How can a small helical protein grip a surface that mixes greasy rings with charged groups? Nonpolar side chains favor being covered, while charges pay for losing water unless they find a partner. This site, on a low molecular weight phosphatase family protein from Ruficoccus, presents both.

The target sequence: MSERYILFVCTGNYYRSRFAEAVFNHGAQAEGLPWRAFSRGLFPGWVEDNSDLSPHTRAALATRGIPLHHTGSKRTQLTREDMERAAHTIVLKKTEHHPMMRKAFPELADQVEYWEVHDIDFADPAEALPEIEQLVQNLIEQLKRNPEGNFLRTGPSKA

The starting binder, a 63-residue minibinder: MTEHQKKYKSAMEIYLKKLDEIAEEYKDDPNLRERKKKDAERDFGKKRNRLIREYWEERRKNQ

A model of the two together, with the target as the first chain:
């Protein structure tokens, strides 16, 4: 059975979307789902650190026993082709990302799911990453109940 | 909304307006248009990074 892809998007593809990707891939594999994830950033060049993965994400994955191979090796720019390849795209913070998506991908910006992780841009990683983990786990549970992933509506309502 | 979040939203609105201005002003020169867009993107990214660092530093001092 061929695998289908969830695409997680944040600003830099350094921290939040890489964590979401790794948690999803690890959990989906453990549940035997035909789903995998990849991740991208709207502006990977904004990351001032020379490393390709946030130390906070590394530490959070290590604490959870999640191997790093579940996320890519590089910060990677979001393209239109990525969203076309993905069966479903999730952009992590609507208030930050929706205006950016409207400018970069006007025809697609309202066809993707937006989460609204509380204070993700200004949150301590100790607060932000557990919230992302819970949302990813909810997604995995949703896909366990409906493996075909009927994304006919945007995801859970988050005002 | 925190003071840092307000500053961030304001800076983003200014950046988005700058992108519109670049698109119109350089509509007939795609190479220069893209360079100007990258310059504006870099400038906003630096401001965003500074605002986020200032928030974390202020929070740490108030613990």
């Amino acid at each position: 059975m061929s695998e289908r892809y969830i695409l997680f998007v944040c600003t830099g593809n350094y921290y939040r979307s890489r964590f979401a990707e790794a948690v999803f891939n690890h959990g989906a594999q453990a549940e035997g789902l035909p789903w995998r994830a990849f991740s991208r950033g709207l502006f990977p060049g904004w990351v001032e650190d020379n490393s390709d993965l946030s130390p906070h994400t590394r530490a959070a994955l290590a604490t959870r026993g999640i191997p790093l191979h579940h996320t890519g090796s590089k910060r990677t720019q979001l393209t239109r082709e990525d969203m076309e390849r993905a069966a479903h795209t999730i952009v992590l913070k609507k208030t930050e990302h929706h205006p950016m998506m409207r400018k970069a991908f006007p025809e697609l910006a309202d066809q993707v799911e937006y989460w609204e992780v509380h204070d993700i841009d200004f949150a301590d990683p100790a607060e932000a990453l557990p919230e992302i983990e819970q949302l990813v786990q909810n997604l995995i549970e949703q896909l366990k109940r409906n493996p075909e992933g009927n994304f006919l509506r945007t995801g859970p309502s988050k005002a | 909304m925190t003071e840092h979040q307000k500053k961030y939203k304001s800076a983003m609105e200014i950046y988005l307006k700058k992108l519109d201005e670049i698109a119109e002003e350089y509509k007939d020169d795609p190479n220069l248009r893209e360079r100007k867009k990258k310059d504006a993107e870099r400038d906003f990214g630096k401001k965003r990074n500074r605002l986020i660092r200032e928030y974390w530093e202020e929070r740490r001092k108030n613990q």

All structures and binding effects here are computed, and none is measured. Each trial makes one or more swaps in the incumbent, the best binder so far.

## Trial 1: position 41

What does E41→A do?

Prediction: The variant scores below the incumbent. E41, on the binder's second helix, lies against target F43 and W46, and with alanine no reliable pose emerges. Glutamate's carbon stem may cover these rings in a way a methyl cannot.

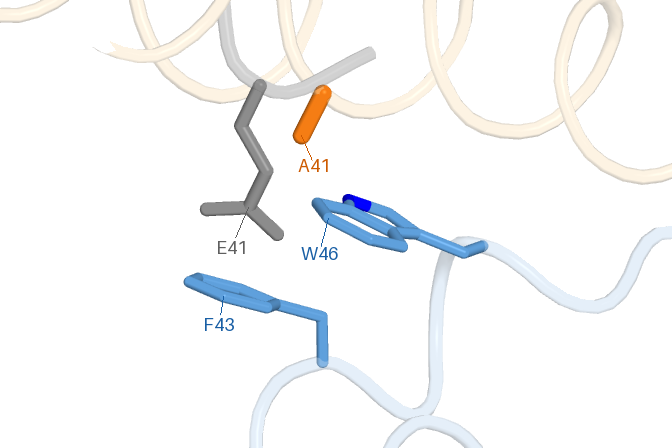
E41→A beside target F43 and W46, with the old side chain gray, the new one orange and target residues blue. Each close-up shows one of several predicted models, with close polar atoms joined by dashes; the text counts only contacts that most of the models share.

## Trial 2: positions 20 and 59

How does D20→L/R59→Q fare?

Prediction: It is a poorer predicted binder. D20, on the first helix, forms a salt bridge with target K103, whereas R59, on the second, only grazes target D124. The variant's placement is uncertain. Leucine cannot pair with lysine's charge, but either swap could be responsible.

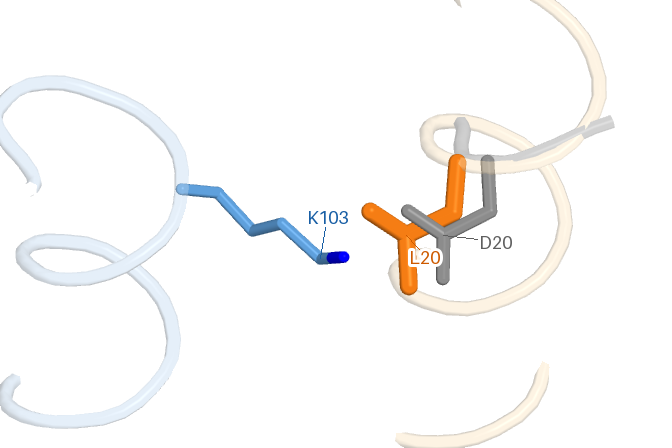
D20→L near target K103, with the variant laid onto the earlier pose.

## Trial 3: position 48

What follows from R48→N?

Prediction: The design is inferior by the score. Binder R48 rests on target T11 and W46 and bridges to target E96 and D121, despite the like charge of target R16 nearby. Short, neutral asparagine gives no dependable pose, suggesting that reach, charge or both matter.

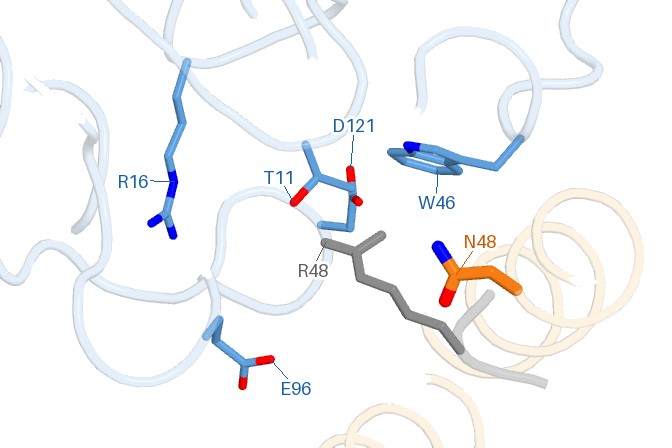
R48→N among target T11, R16, W46, E96 and D121.

## Trial 4: position 20

What about D20→A alone?

Prediction: This scores below the incumbent. Alanine cannot form the salt bridge to target K103, and the model cannot place the binder with confidence. Alanine generally suits helices, so the missing charge pair is the likelier cause.

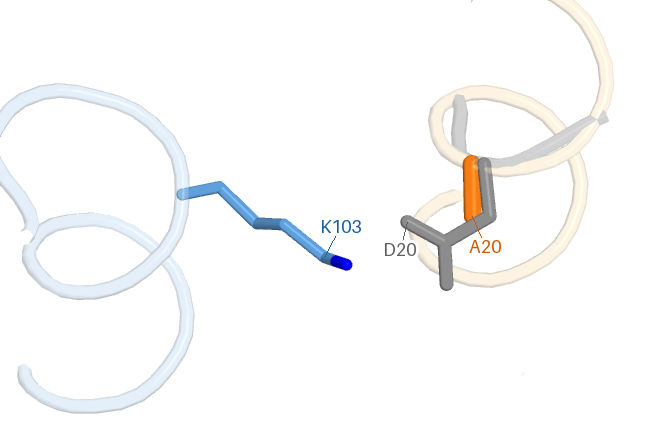
D20→A near target K103, with the variant laid onto the earlier pose.

## Trial 5: positions 8 and 59

Where does Y8→H/R59→A land?

Prediction: It makes a poorer predicted binder. Y8, on the first helix, hydrogen-bonds to target E96 and packs against it and target F122. The variant has no settled pose. Histidine's smaller ring may fall short, though R59's faint touch on target D124 is also at stake.

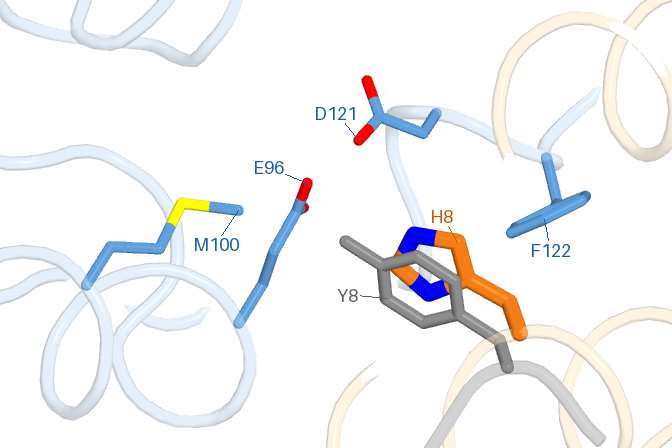
Y8→H among target E96, M100, D121 and F122.

## Trial 6: position 12

What is the effect of M12→K?

Prediction: By the score, lysine is inferior. M12, on the first helix, packs against target E96 and P99, and the swap leaves docking uncertain. Lysine could in principle pair with the glutamate, but this spot appears to prefer a nonpolar group.

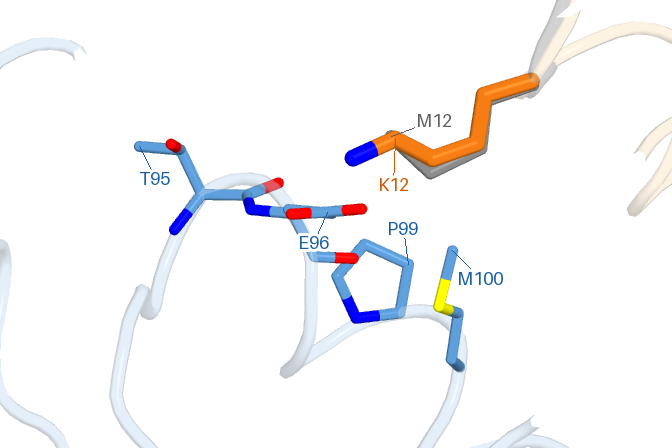
M12→K near target T95, E96, P99 and M100, with the variant laid onto the earlier pose.

## Trial 7: positions 8 and 16

How does Y8→F/L16→S compare?

Prediction: The pair scores below the incumbent. Phenylalanine lacks the hydroxyl that bonds to target E96, and serine lacks the bulk that L16, further along the first helix, sets against target P99 and K103. No trustworthy pose results, and the two effects cannot be separated.

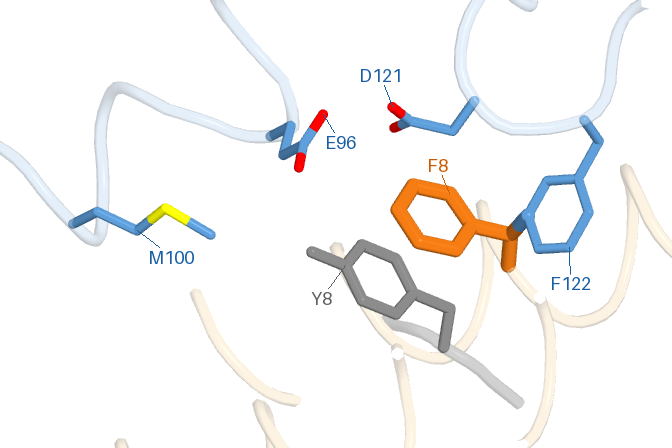
Y8→F among target E96, M100, D121 and F122.

## Trial 8: position 59

What happens with R59→I?

Prediction: It scores about level with the incumbent, which stays. Isoleucine skims target D124 just as arginine does. Charge seems to count for little at this fringe, which points suspicion toward the other swaps in trials 2 and 5.

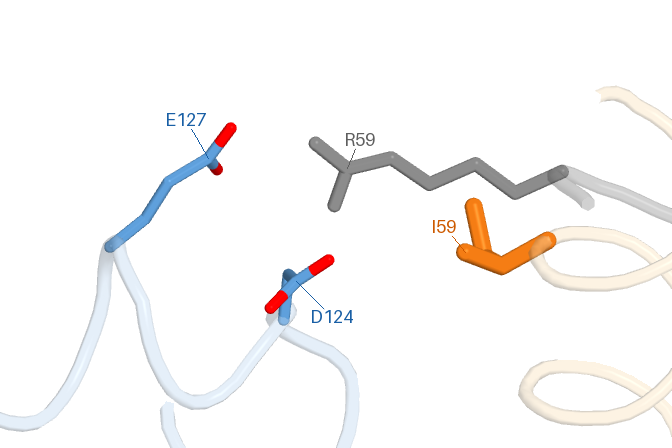
R59→I near target D124 and E127.

## Trial 9: position 48

What does R48→M bring?

Prediction: The result is a poorer predicted binder. Methionine offers a long chain for target T11 and W46 but no charge for target E96 and D121, and its pose is unresolved. Together with trial 3, this suggests that length alone is insufficient.

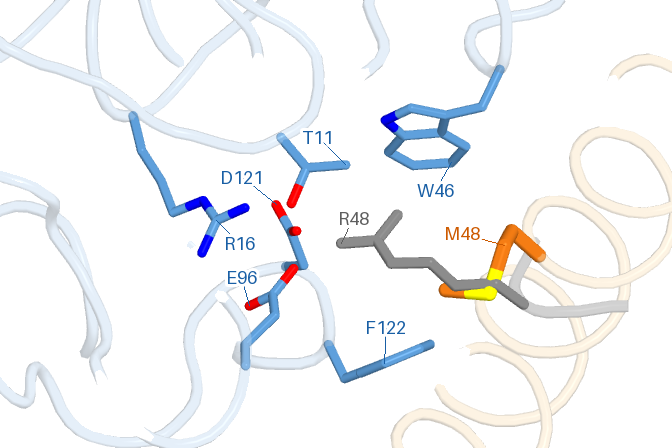
R48→M among target T11, R16, W46, E96, D121 and F122.

## Trial 10: positions 41 and 53

How does E41→Y/R53→Y turn out?

Prediction: It is inferior by the score. Tyrosine at 41 might crowd target F43 and W46, while tyrosine at 53, also on the second helix, cannot keep arginine's salt bridge to target E48. With no credible pose, either explanation remains open.

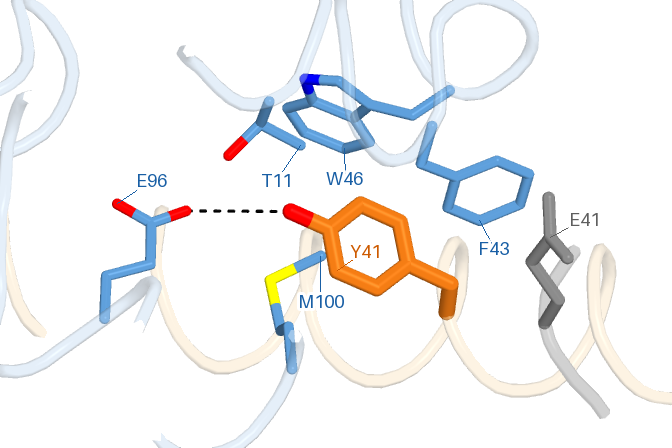
E41→Y among target T11, F43, W46, E96 and M100.

## Trial 11: position 49

What comes of N49→Q?

Prediction: The score is essentially unchanged, and the incumbent remains. N49, on the second helix, hydrogen-bonds to target E48 and the backbone of target W46. The longer glutamine loses those bonds but still leans on E48, while binder M12 picks up target M100. The bonds may be worth little.

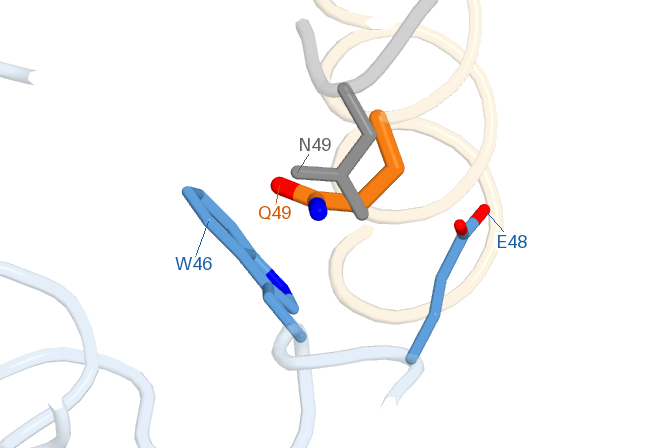
N49→Q beside target W46 and E48.

## Trial 12: position 49

And N49→A?

Prediction: This is a better predicted binder and becomes the incumbent. Alanine also gives up the hydrogen bonds and keeps the packing on target E48, while binder Y8 stops packing on target E96. These contacts do not explain the gain. Perhaps a small, helix-favoring residue fits here without the cost of stripping water from an amide.

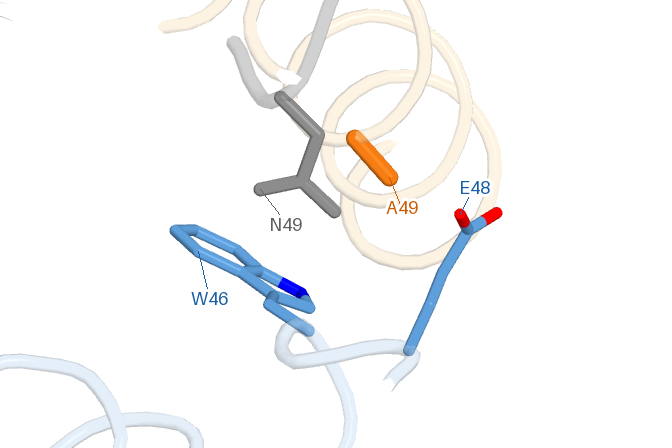
N49→A beside target W46 and E48.

## Trial 13: positions 15 and 49

What does Y15→F/A49→N do?

Prediction: It scores far below the incumbent. On the first helix, Y15 only brushes target W46, whereas phenylalanine packs on both W46 and target F43. Asparagine regains its bond to the W46 backbone, but binder R53 loses its salt bridge to target E48. Added contacts evidently need not help, though the blame cannot be cleanly divided.

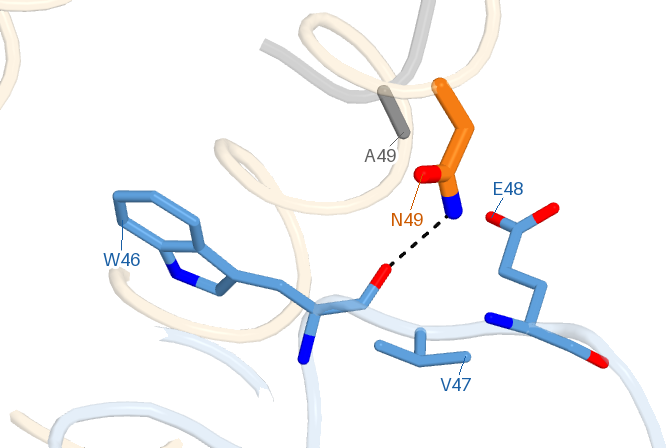
A49→N beside target W46, V47 and E48.

## Trial 14: positions 5 and 53

How about Q5→L/R53→K?

Prediction: The variant is a much poorer predicted binder. Q5, early in the first helix, lies on target F122, and R53 pairs with target E48. Leucine drops an amide, and lysine keeps the charge with less reach. The pose becomes unreliable, and neither swap is isolated.

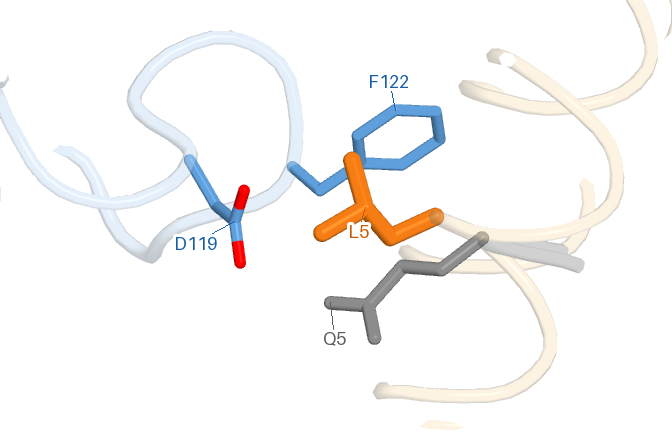
Q5→L near target D119 and F122.

## Trial 15: position 20

Where does D20→Q leave the design?

Prediction: It is greatly inferior by the score. Glutamine can hydrogen-bond but cannot replace the salt bridge to target K103, and no convincing pose appears. As with alanine, the lost negative charge is the probable reason.

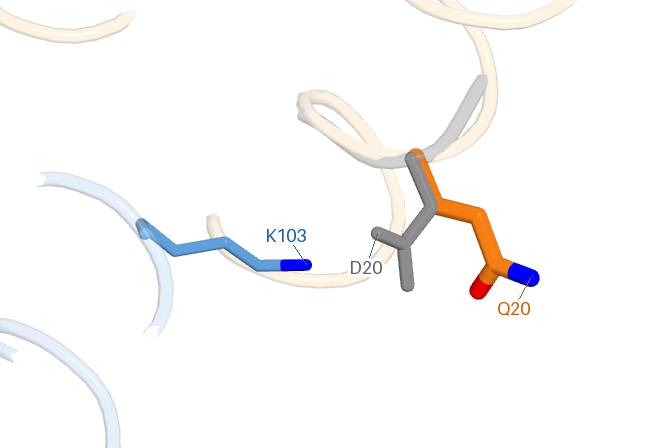
D20→Q near target K103, with the variant laid onto the earlier pose.

## Trial 16: positions 20 and 48

What results from D20→G/R48→Q?

Prediction: The design falls far below the incumbent's score. The binder docks differently, and glycine has no lasting contact in place of the bridge to target K103. R48, in the incumbent, touches target T11 and W46 and pairs with target E96 and D119; glutamine instead bonds to the E96 backbone and meets target M100. Removing both charges plausibly unmoors the original pose.

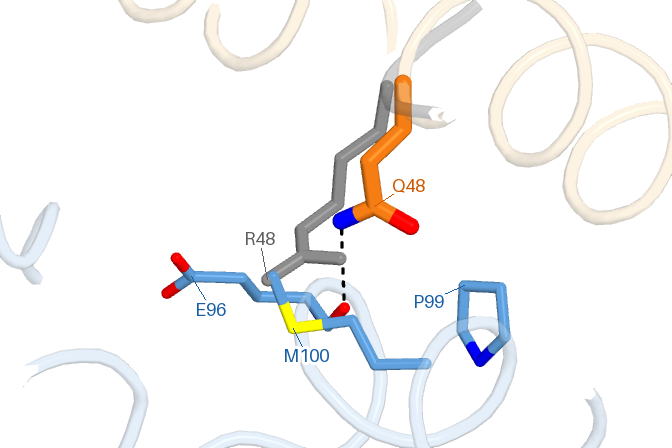
R48→Q near target E96, P99 and M100, with the old binder laid onto the new pose.

## Trial 17: positions 12 and 42

How does M12→F/R42→D perform?

Prediction: It is a much better predicted binder and takes over as incumbent. M12 by now only grazes target E96 and M100, whereas phenylalanine packs on both and on target P99. Binder Y15 settles onto target W46, although binder R48 loses its bridge to E96. The broad ring plausibly fills this patch better. Position 42, on the second helix, makes no steady contact before or after, but its charge reversal could still contribute.

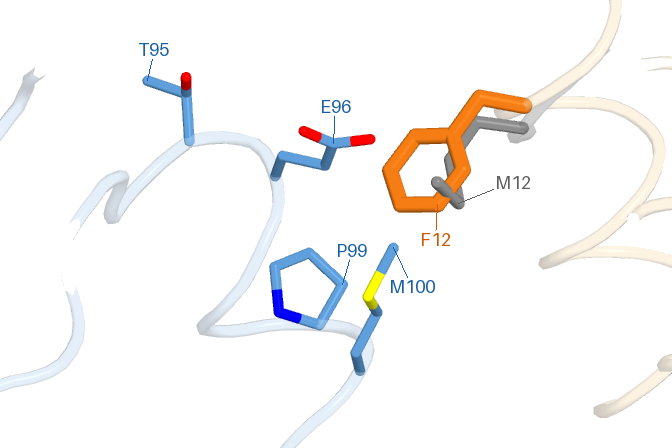
M12→F among target T95, E96, P99 and M100.

## Trial 18: positions 4 and 16

What follows from H4→F/L16→S?

Prediction: The pair is far inferior by the score. H4, near the binder's N-terminus, hydrogen-bonds and packs with target D121, while phenylalanine finds no steady partner. Serine trades L16's packing on target P99 for packing and a hydrogen bond with target K103.

The pose shifts. Binder R48 gains target T11 but nears the positive target R16; Q5 loses its packing on target F122; and Y8's hydrogen bond and F12's packing with target E96 disappear. Either swap could start this slippage.

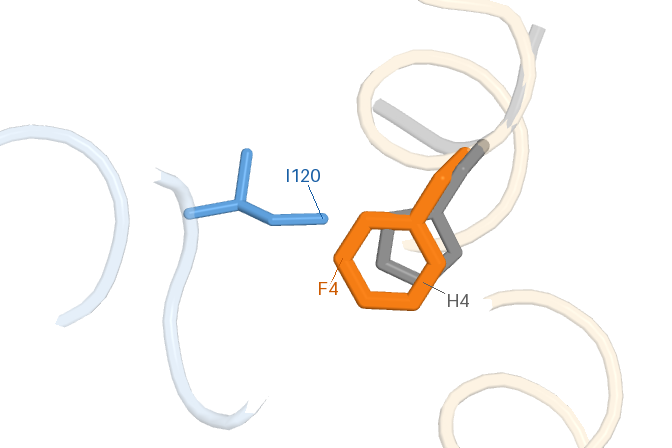
H4→F near target I120, with the old binder laid onto the new pose.

## Trial 19: position 15

What is the effect of Y15→A?

Prediction: It scores well below the incumbent, a large drop. Y15 now rests on target W46, and alanine leaves the pose in doubt. The ring probably covers the tryptophan and may also brace the binder's own helices.

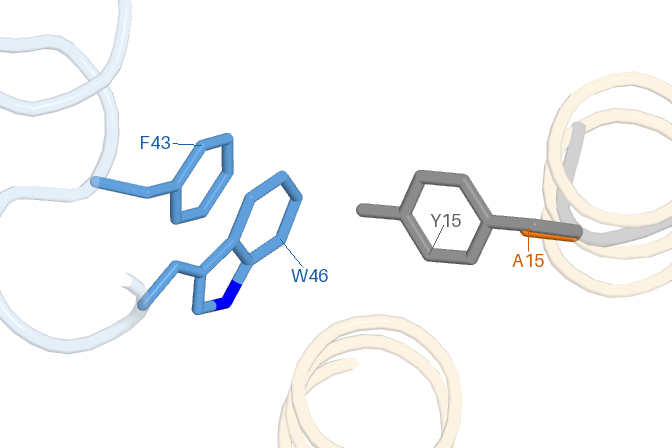
Y15→A near target F43 and W46, with the variant laid onto the earlier pose.

## What the target wants

The best design comes from trial 17 and carries M12→F/R42→D/N49→A. It is a far better predicted binder than the start, with a confidently modelled interface.

Its sequence: MTEHQKKYKSAFEIYLKKLDEIAEEYKDDPNLRERKKKDAEDDFGKKRARLIREYWEERRKNQ

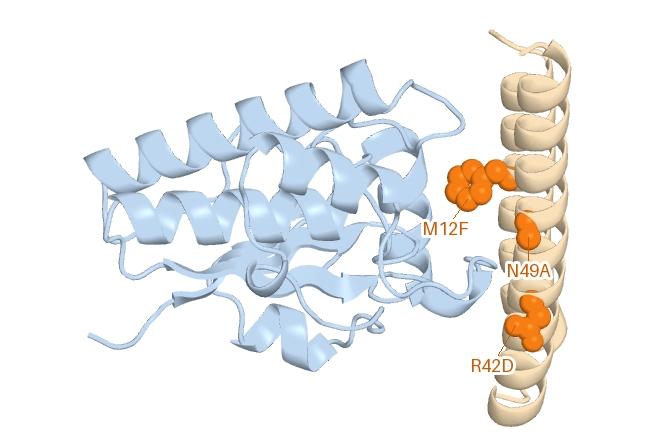
The final complex, with the target pale blue, the binder pale orange and side chains that differ from the start as orange spheres.

The predictions favor large side chains over the target's nonpolar patches: binder Y15 on target W46, E41 against target F43, and F12 across target E96, P99 and M100, though F12 is tested only alongside D42. They also favor complementary charges, with binder D20 facing target K103 and R48 reaching target D119 while resting on W46. Position 49 does best with alanine, and position 59 tolerates isoleucine.

Evidence from paired swaps is weaker, but it supports keeping binder H4 at target D121, Q5 at F122, Y8 at E96, L16 at P99 and R53 at E48. The predictions disfavor neutralizing position 20 or 48, putting lysine at 12, and trimming 15 or 41 to alanine.